# A minibinder interface with a PPOX class oxidoreductase

The starting design is a helical minibinder of 83 residues that lays its third helix and the following loop against the target, a TIGR03618 family F420-dependent PPOX class oxidoreductase from a Dehalococcoidia bacterium. All structures and binding effects described here are computed rather than measured.

Target sequence: MALMTDDQATYLRERQVGVLATSKKDGSPQQAMITYLFDGSHIVISTLKTSAKIHNIRRQPRVSLLVPDGKQQVIAYGTAEVLDGRERDRYIMAIREHQGDPLPADYDLDRFHERLNELGRVIIRITPQRVLN

Starting binder sequence: SEREERLERALELIEEFARENGWDDETVRRAREFAVMMFERQGPKLAQQYVQAFLVAIAAGGSDDFEVDVDPDVAEALRRIFS

Here is the predicted structure of the unmutated complex.
Amino acid sequence: MALMTDDQATYLRERQVGVLATSKKDGSPQQAMITYLFDGSHIVISTLKTSAKIHNIRRQPRVSLLVPDGKQQVIAYGTAEVLDGRERDRYIMAIREHQGDPLPADYDLDRFHERLNELGRVIIRITPQRVLN
Amino acid sequence: SEREERLERALELIEEFARENGWDDETVRRAREFAVMMFERQGPKLAQQYVQAFLVAIAAGGSDDFEVDVDPDVAEALRRIFS
């Protein structure tokens, strides 16, 4: 069953910047300007584990992403997971490739993993559940 | 050109938002400088996305509770707008 129209998916795929809303401890919203990648199924955001949005998501994972373009917009509502394992590594590799800065093909993937952990780099993976425009 | 047309629209959006929100002249000037910088450093479509997302984020959450988690150069320029 399709969660979004082809036009909505194309809109998300062709853009990179949006506003992520997460919930603070007291239930009030917090906004973050972020860059994202939409891979056709998930919205992924690279960030640091110490950021406020990570603490918010770990407490309560329902989020929204607003992607504006002039008078147009798409809003994706969904649930977020914080990834710090090998799946995180693959998403960061995909983000780098999308940006034209891929890792060398023979790069040491175990070292890459360890470096990302040292930096505190994590992925927010949002599964869209409702998409509006 | 497309770049010039998109920049002009971005500047118009900043001016409209500034009037609606009572920004002082210095804040408006810095926001316009941010837009110009983005259009100089990025393709015009991406530059437009940064400006629009910034304005939406401020409108939705205000400057007090706004997080900027983008490319470090962009984040620094954004922080200067309200410094």
């Amino acid at each position: 069953m399709a969660l979004m129209t082809d036009d909505q998916a194309t809109y998300l795929r062709e853009r990179q910047v949006g506003v992520l809303a997460t919930s603070k401890k007291d239930g009030s919203p917090q906004q973050a300007m972020i860059t994202y990648l939409f891979d056709g199924s998930h919205i992924v955001i690279s960030t640091l584990k110490t950021s406020a949005k990570i603490h918010n998501i770990r407490r309560q994972p329902r989020v929204s992403l607003l992607v504006p373009d002039g008078k147009q917009q798409v809003i994706a509502y969904g649930t977020a997971e914080v990834l710090d394992g090998r799946e995180r590594d693959r998403y960061i590799m995909a983000i780098r490739e999308h940006q034209g800065d891929p890792l060398p093909a023979d790069y040491d993937l175990d070292r890459f993993h360890e470096r990302l952990n040292e930096l505190g780099r994590v992925i927010i993976r949002i599964t869209p559940q409702r998409v509006l425009n | 050109s497309e770049r010039e047309e998109r920049l002009e629209r971005a500047l118009e959006l900043i001016e409209e938002f500034a009037r609606e929100n009572g920004w002082d002249d210095e804040t408006v000037r810095r926001a316009r400088e941010f837009a110009v910088m983005m259009f100089e450093r990025q393709g015009p479509k991406l530059a437009q996305q940064y400006v629009q997302a910034f304005l939406v984020a401020i409108a939705a959450g205000g400057s007090d509770d706004f997080e900027v988690d983008v490319d470090p150069d962009v984040a620094e320029a954004l922080r200067r707008i309200f410094s």

On binder helix 3, Gln49 and Gln52 hydrogen-bond to the target backbone, while Tyr50, Ala53 and Val56 cover a hydrophobic patch that includes target Val17, Val19, Met33 and Pro68. In the binder loop, Glu67 and Asp69 pair through their backbones with the target strand carrying Gln31 and Met33, and both form salt bridges with target Lys53.

Each variant is made from the best design so far, called the reference, and compared with it. Residues belong to the binder unless assigned to the target.

## Helix 3 and the strand-pairing loop

Here Leu46Met with Asp69Lys keeps predicted binding steady. Methionine rests against target Gln16 as leucine does. Lys69 preserves backbone pairing but gives up the hydrogen bond to target Thr47 and the salt bridge with target Lys53, and the pose shifts. The aspartate thus appears replaceable, although the starting design remains the reference.

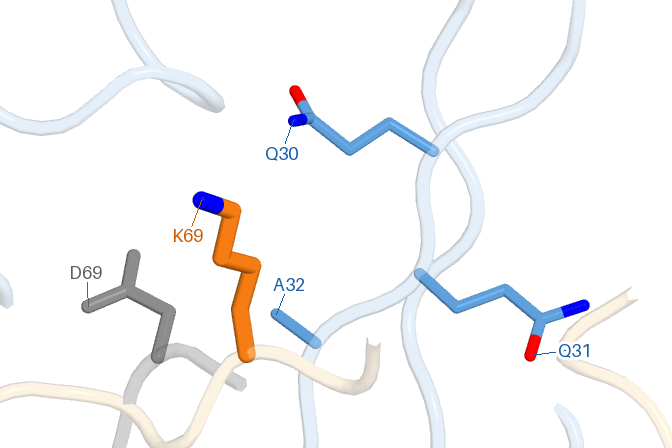
Asp69Lys near target Gln30, Gln31 and Ala32, with the old binder laid onto the new pose (old side chain gray, new orange, target residues blue). Dashes in these pictures mark polar contacts in a single prediction; the text goes by what most predictions agree on, which may be fewer bonds.

What the Tyr50Val and Glu67Ala variant does to predicted binding is reduce it sharply. No reliable pose emerges, so only the former contacts offer clues. Valine probably cannot match the reach of tyrosine across target Val17, Met33 and Thr35, and alanine has no charge to offer target Lys53. Either loss could be responsible.

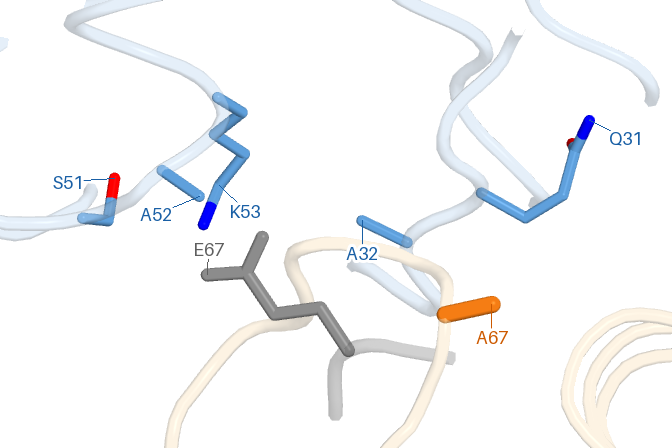
Glu67Ala, laid onto the earlier pose, near target Gln31, Ala32 and Lys53.

On this prediction, Ala53Ile would make binding weaker. Alanine touches only target Met33, whereas isoleucine also reaches target Val17 and Pro68. However, Val56 loses target Leu66 and Pro68, and Ala57 loses target Val19. The branched side chain seems to prop the next helical turn away from the surface.

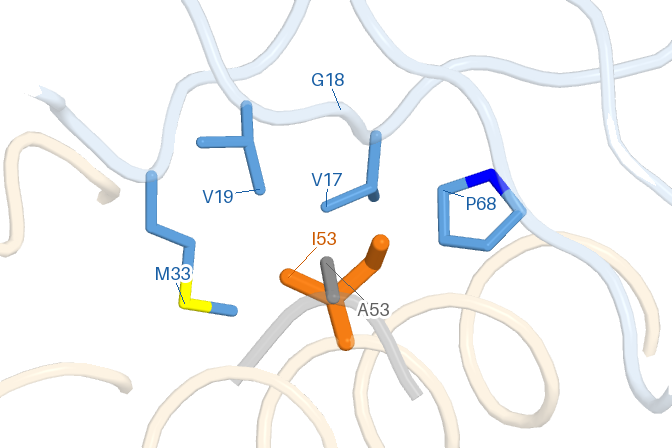
Ala53Ile among target Val17, Val19, Met33 and Pro68.

Tyr50Ser with Gln52Glu is expected to leave the binder holding the target far less tightly. The complex cannot be placed with confidence. Serine removes an aromatic ring from the hydrophobic patch, and glutamate brings a negative charge beside target Asp69. A second large loss on replacing Tyr50 suggests that the ring matters, though neither variant isolates it.

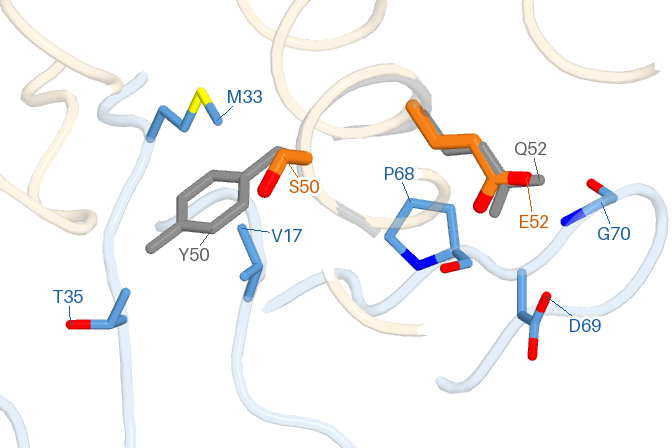
Tyr50Ser and Gln52Glu, laid onto the earlier pose, near target Val17, Met33, Thr35 and Asp69.

Here Gln52Asp raises predicted binding greatly, and the variant becomes the reference. Aspartate keeps the contact with target Asp69 and the hydrogen bond to the backbone of target Gly70, and adds packing against target Pro68. Helix 1 also engages: Leu13 meets target Gly70 and Lys71, and Glu20 forms a salt bridge with that lysine, while Ala57 and Ala60 lose packing. The shorter side chain may let the binder settle against this target loop, outweighing the like charge of target Asp69.

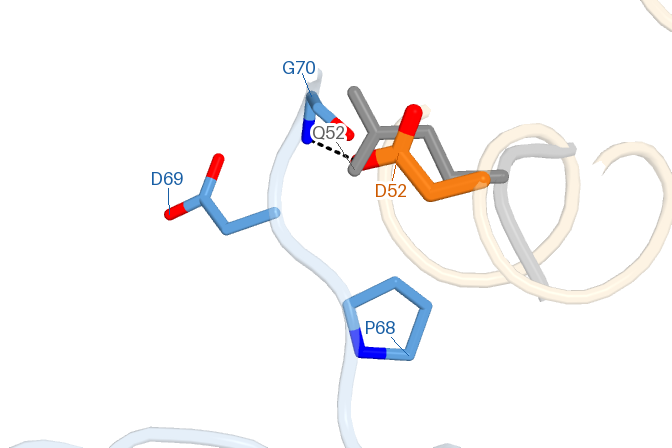
Gln52Asp beside target Pro68, Asp69 and Gly70.

Relative to this new reference, the computed effect of Ala53Met is a large reduction in binding. Methionine extends beyond target Met33 to target Val17, Val19 and Pro68, but the new contacts of Leu13 and Glu20 disappear. As with isoleucine, local packing grows while contacts elsewhere are lost, which suggests that close seating requires a very small residue here.

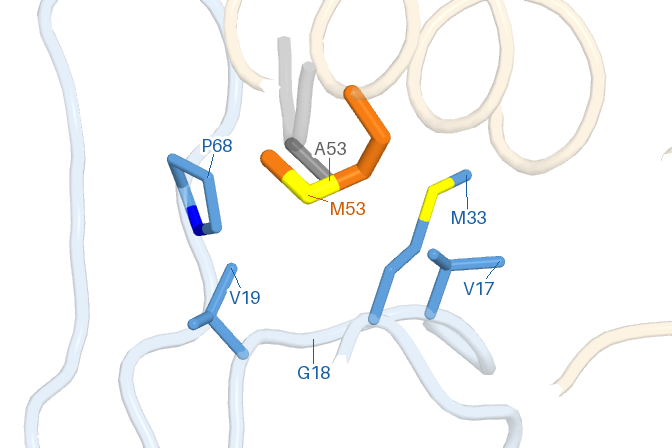
Ala53Met among target Val17, Val19, Met33 and Pro68.

As modelled, Glu67Trp with Asp69Leu would make binding weaker. Tryptophan finds no lasting contact, and leucine merely leans on target Met33. Both positions lose their backbone pairing and salt bridges with target Lys53, and Asp65 loses its bridge to target Lys24. Hydrophobic side chains seem poorly suited to this polar edge, though their separate effects are unknown.

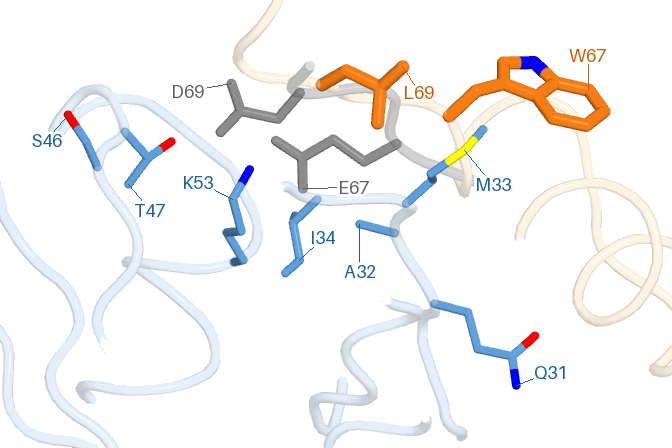
Glu67Trp and Asp69Leu near target Gln31, Met33, Thr47 and Lys53.

Asp52Ser with Phe54Leu is predicted to leave the binder holding the target more tightly, and both mutations are carried forward. Serine retains the contacts with target Pro68, Asp69 and Gly70 without placing one acid beside another. Leucine, like the phenylalanine it replaces, only grazes target Met33. Relief of repulsion is plausible, but the gain cannot be assigned to either mutation, and it comes despite losses that include the Glu20 salt bridge.

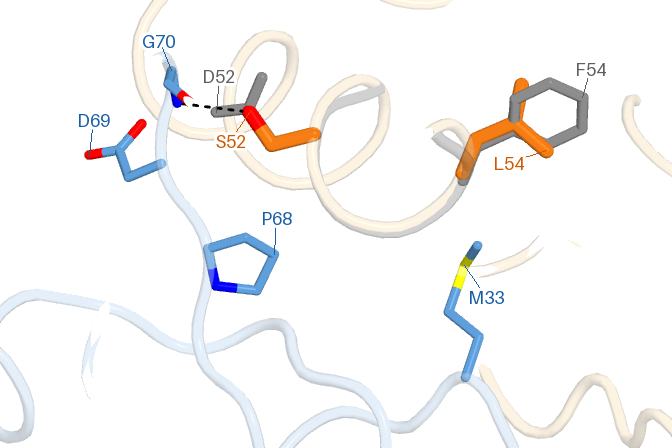
Asp52Ser and Phe54Leu with target Met33, Pro68, Asp69 and Gly70.

## The interface rim and surrounding scaffold

Here Arg30Lys keeps computed binding steady and is not retained. Neither side chain makes sustained contact with the target from this site on helix 2, and the exchange preserves the positive charge.

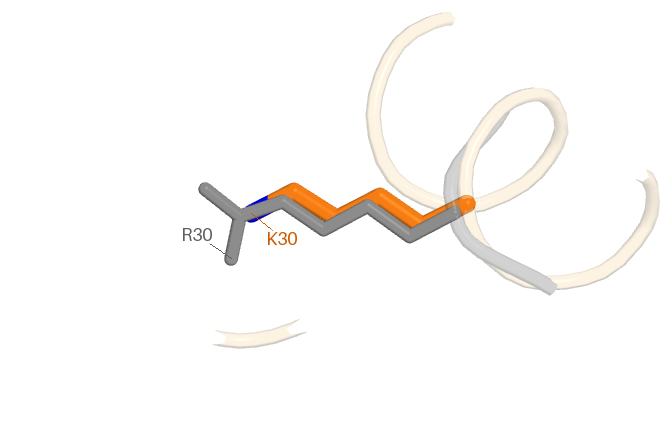
Arg30Lys, with no target residue near enough to draw.

What Val56Tyr does to predicted binding is essentially nothing. On helix 3, tyrosine maintains the packing against target Leu66 and Pro68, and trades contact with target Val19 for a hydrogen bond to target Gln73. The gain and loss may offset each other, and valine stays.

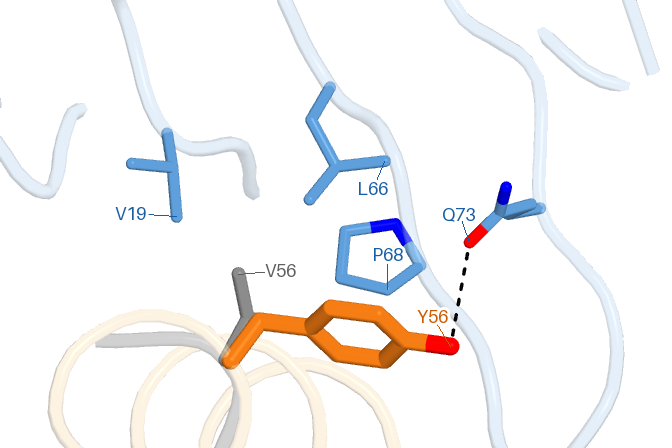
Val56Tyr among target Val19, Leu66, Pro68 and Gln73.

On this prediction, Asp65Asn would make binding no different. The loop's salt bridge with target Lys24 becomes a hydrogen bond, and its backbone bond moves from target Gln30 to Gln31. A neutral polar group apparently serves the lysine about as well as a charged one.

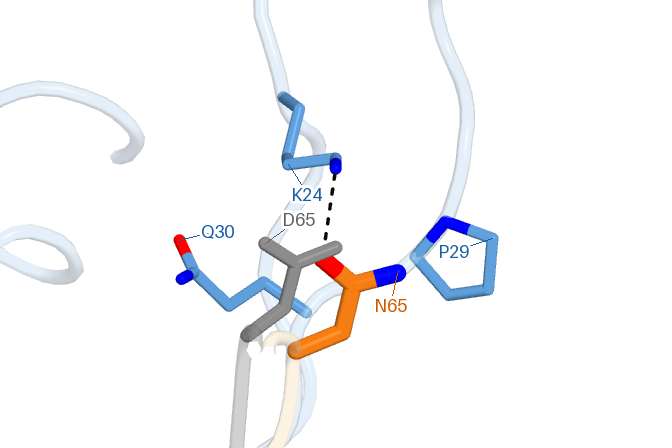
Asp65Asn near target Lys24, Pro29 and Gln30.

Val68Ala is expected to leave the binder attached about as tightly. Although it lies between the strand-pairing residues, position 68 only brushes target Met33 with either side chain, so trimming it probably removes little from the interface.

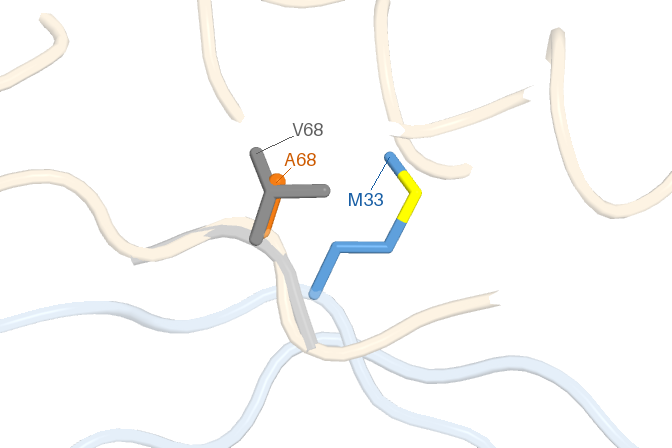
Val68Ala beside target Met33.

Here Glu16Gln, on helix 1, holds predicted binding level. A hydrogen bond replaces the salt bridge with target Lys71. As at position 65, a polar partner for the lysine seems sufficient.

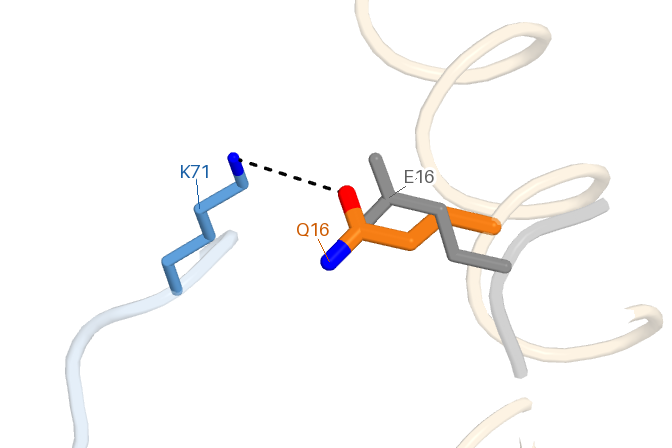
Glu16Gln beside target Lys71.

The Asp24Ser and Gln42Lys variant does essentially nothing to computed binding. Both positions lie in loops that make no persistent target contact before or after mutation, which may explain why the shift toward positive charge is tolerated. The reference is unchanged.

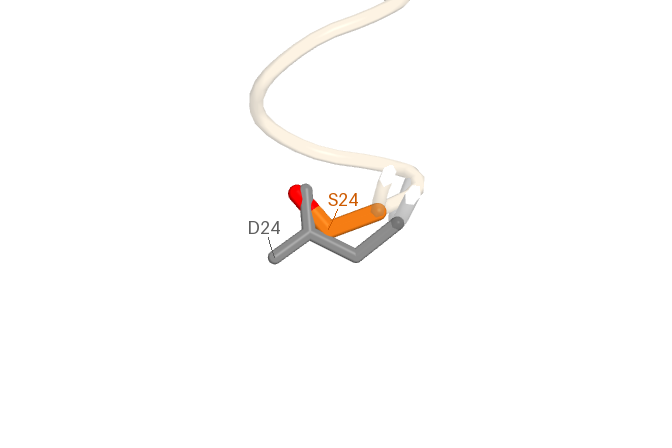
Asp24Ser, with no target residue near enough to draw.

## Along the face of helix 3

As modelled, Ser52Asp with Ala77Ile would make binding no different. Aspartate makes the same contacts as serine and again sits near the like charge of target Asp69, while the bridge from Glu20 to target Lys71 returns. Position 77, on helix 4, stays clear of the target. Serine is kept, but either short residue appears acceptable, which cautions against attributing the earlier gain to charge removal alone.

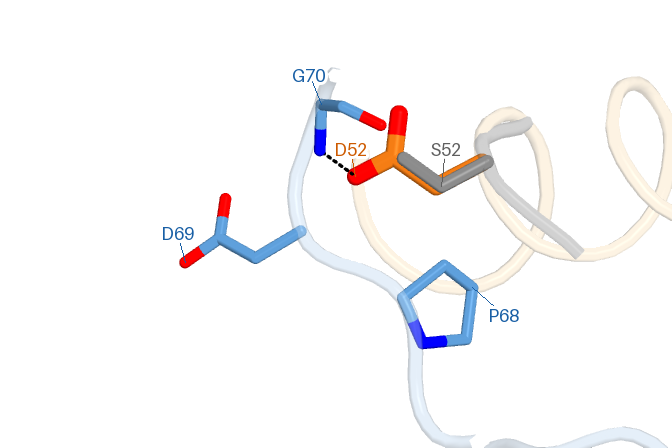
Ser52Asp beside target Pro68, Asp69 and Gly70.

Gln49Asn with Ala53Gln is predicted to leave the binder far more weakly bound. There is no dependable pose to inspect. Asparagine may be too short to reproduce the hydrogen bonds from Gln49 to the backbone of target Gln16 and Val17. Yet glutamine adds bulk at position 53, as isoleucine and methionine do, and that alone could explain the loss.

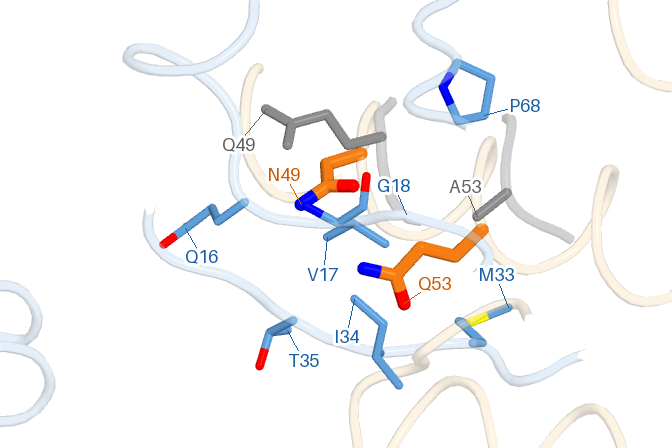
Gln49Asn and Ala53Gln, laid onto the earlier pose, near target Gln16, Val17, Met33 and Pro68.

Here Leu54Met keeps modelled binding steady. Both side chains only skim target Met33, and Val56 loses its contact with target Pro68 at no evident cost. Position 54 appears to accept either of these similarly sized hydrophobic residues.

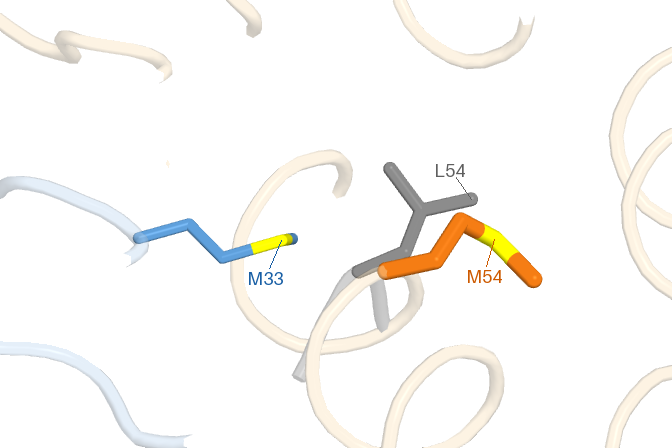
Leu54Met beside target Met33.

The predicted effect of Val56Gln on binding is negligible. Glutamine no longer meets target Val19 but still lies against target Leu66 and Pro68. Together with the tyrosine variant, this suggests that the position tolerates differences in size and polarity.

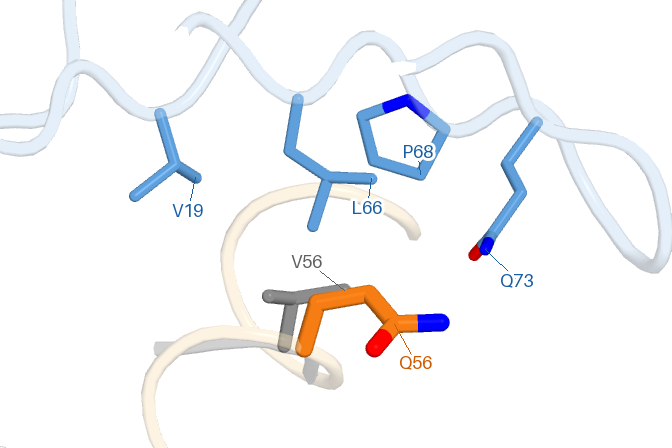
Val56Gln among target Val19, Leu66, Pro68 and Gln73.

On this prediction, Ala60Met would leave binding much the same. Methionine packs against target Gln31, which alanine scarcely reaches. Extra contact with this polar residue seems to be worth little, and the mutation is not retained.

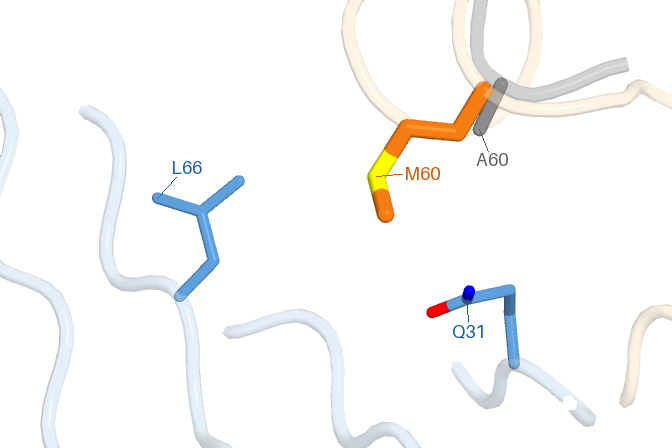
Ala60Met near target Gln31 and Leu66.

## The interface as a whole

The best design differs from the start by Gln52Ser and Phe54Leu. It is predicted to bind far better, and its interface is modelled with confidence.

Final binder sequence: SEREERLERALELIEEFARENGWDDETVRRAREFAVMMFERQGPKLAQQYVSALLVAIAAGGSDDFEVDVDPDVAEALRRIFS

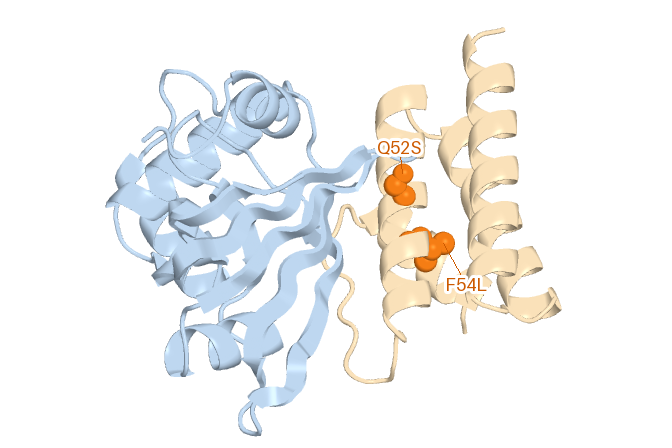
The final complex, with the target pale blue, the binder pale orange, and the Gln52Ser and Phe54Leu side chains as orange spheres.

The predictions favor a helix seated closely on the hydrophobic patch around target Val17, Met33 and Pro68. The clearest preferences are alanine at position 53 and a short polar residue, serine or aspartate, at position 52, bonded to the backbone of target Gly70. Aromatic Tyr50 and the long amide of Gln49 are worth preserving, as is Glu67 in the loop that pairs with the target strand beside target Lys53, although the evidence for these three comes only from paired mutations.

Other positions allow more freedom: leucine or methionine suits position 54, valine, tyrosine or glutamine suits position 56, and an acid or its amide can face the target lysines from positions 16 and 65. The predictions argue against enlarging Ala53, shrinking Tyr50, or making positions 67 and 69 both hydrophobic. Added local packing is a poor guide on this target when it costs contacts elsewhere.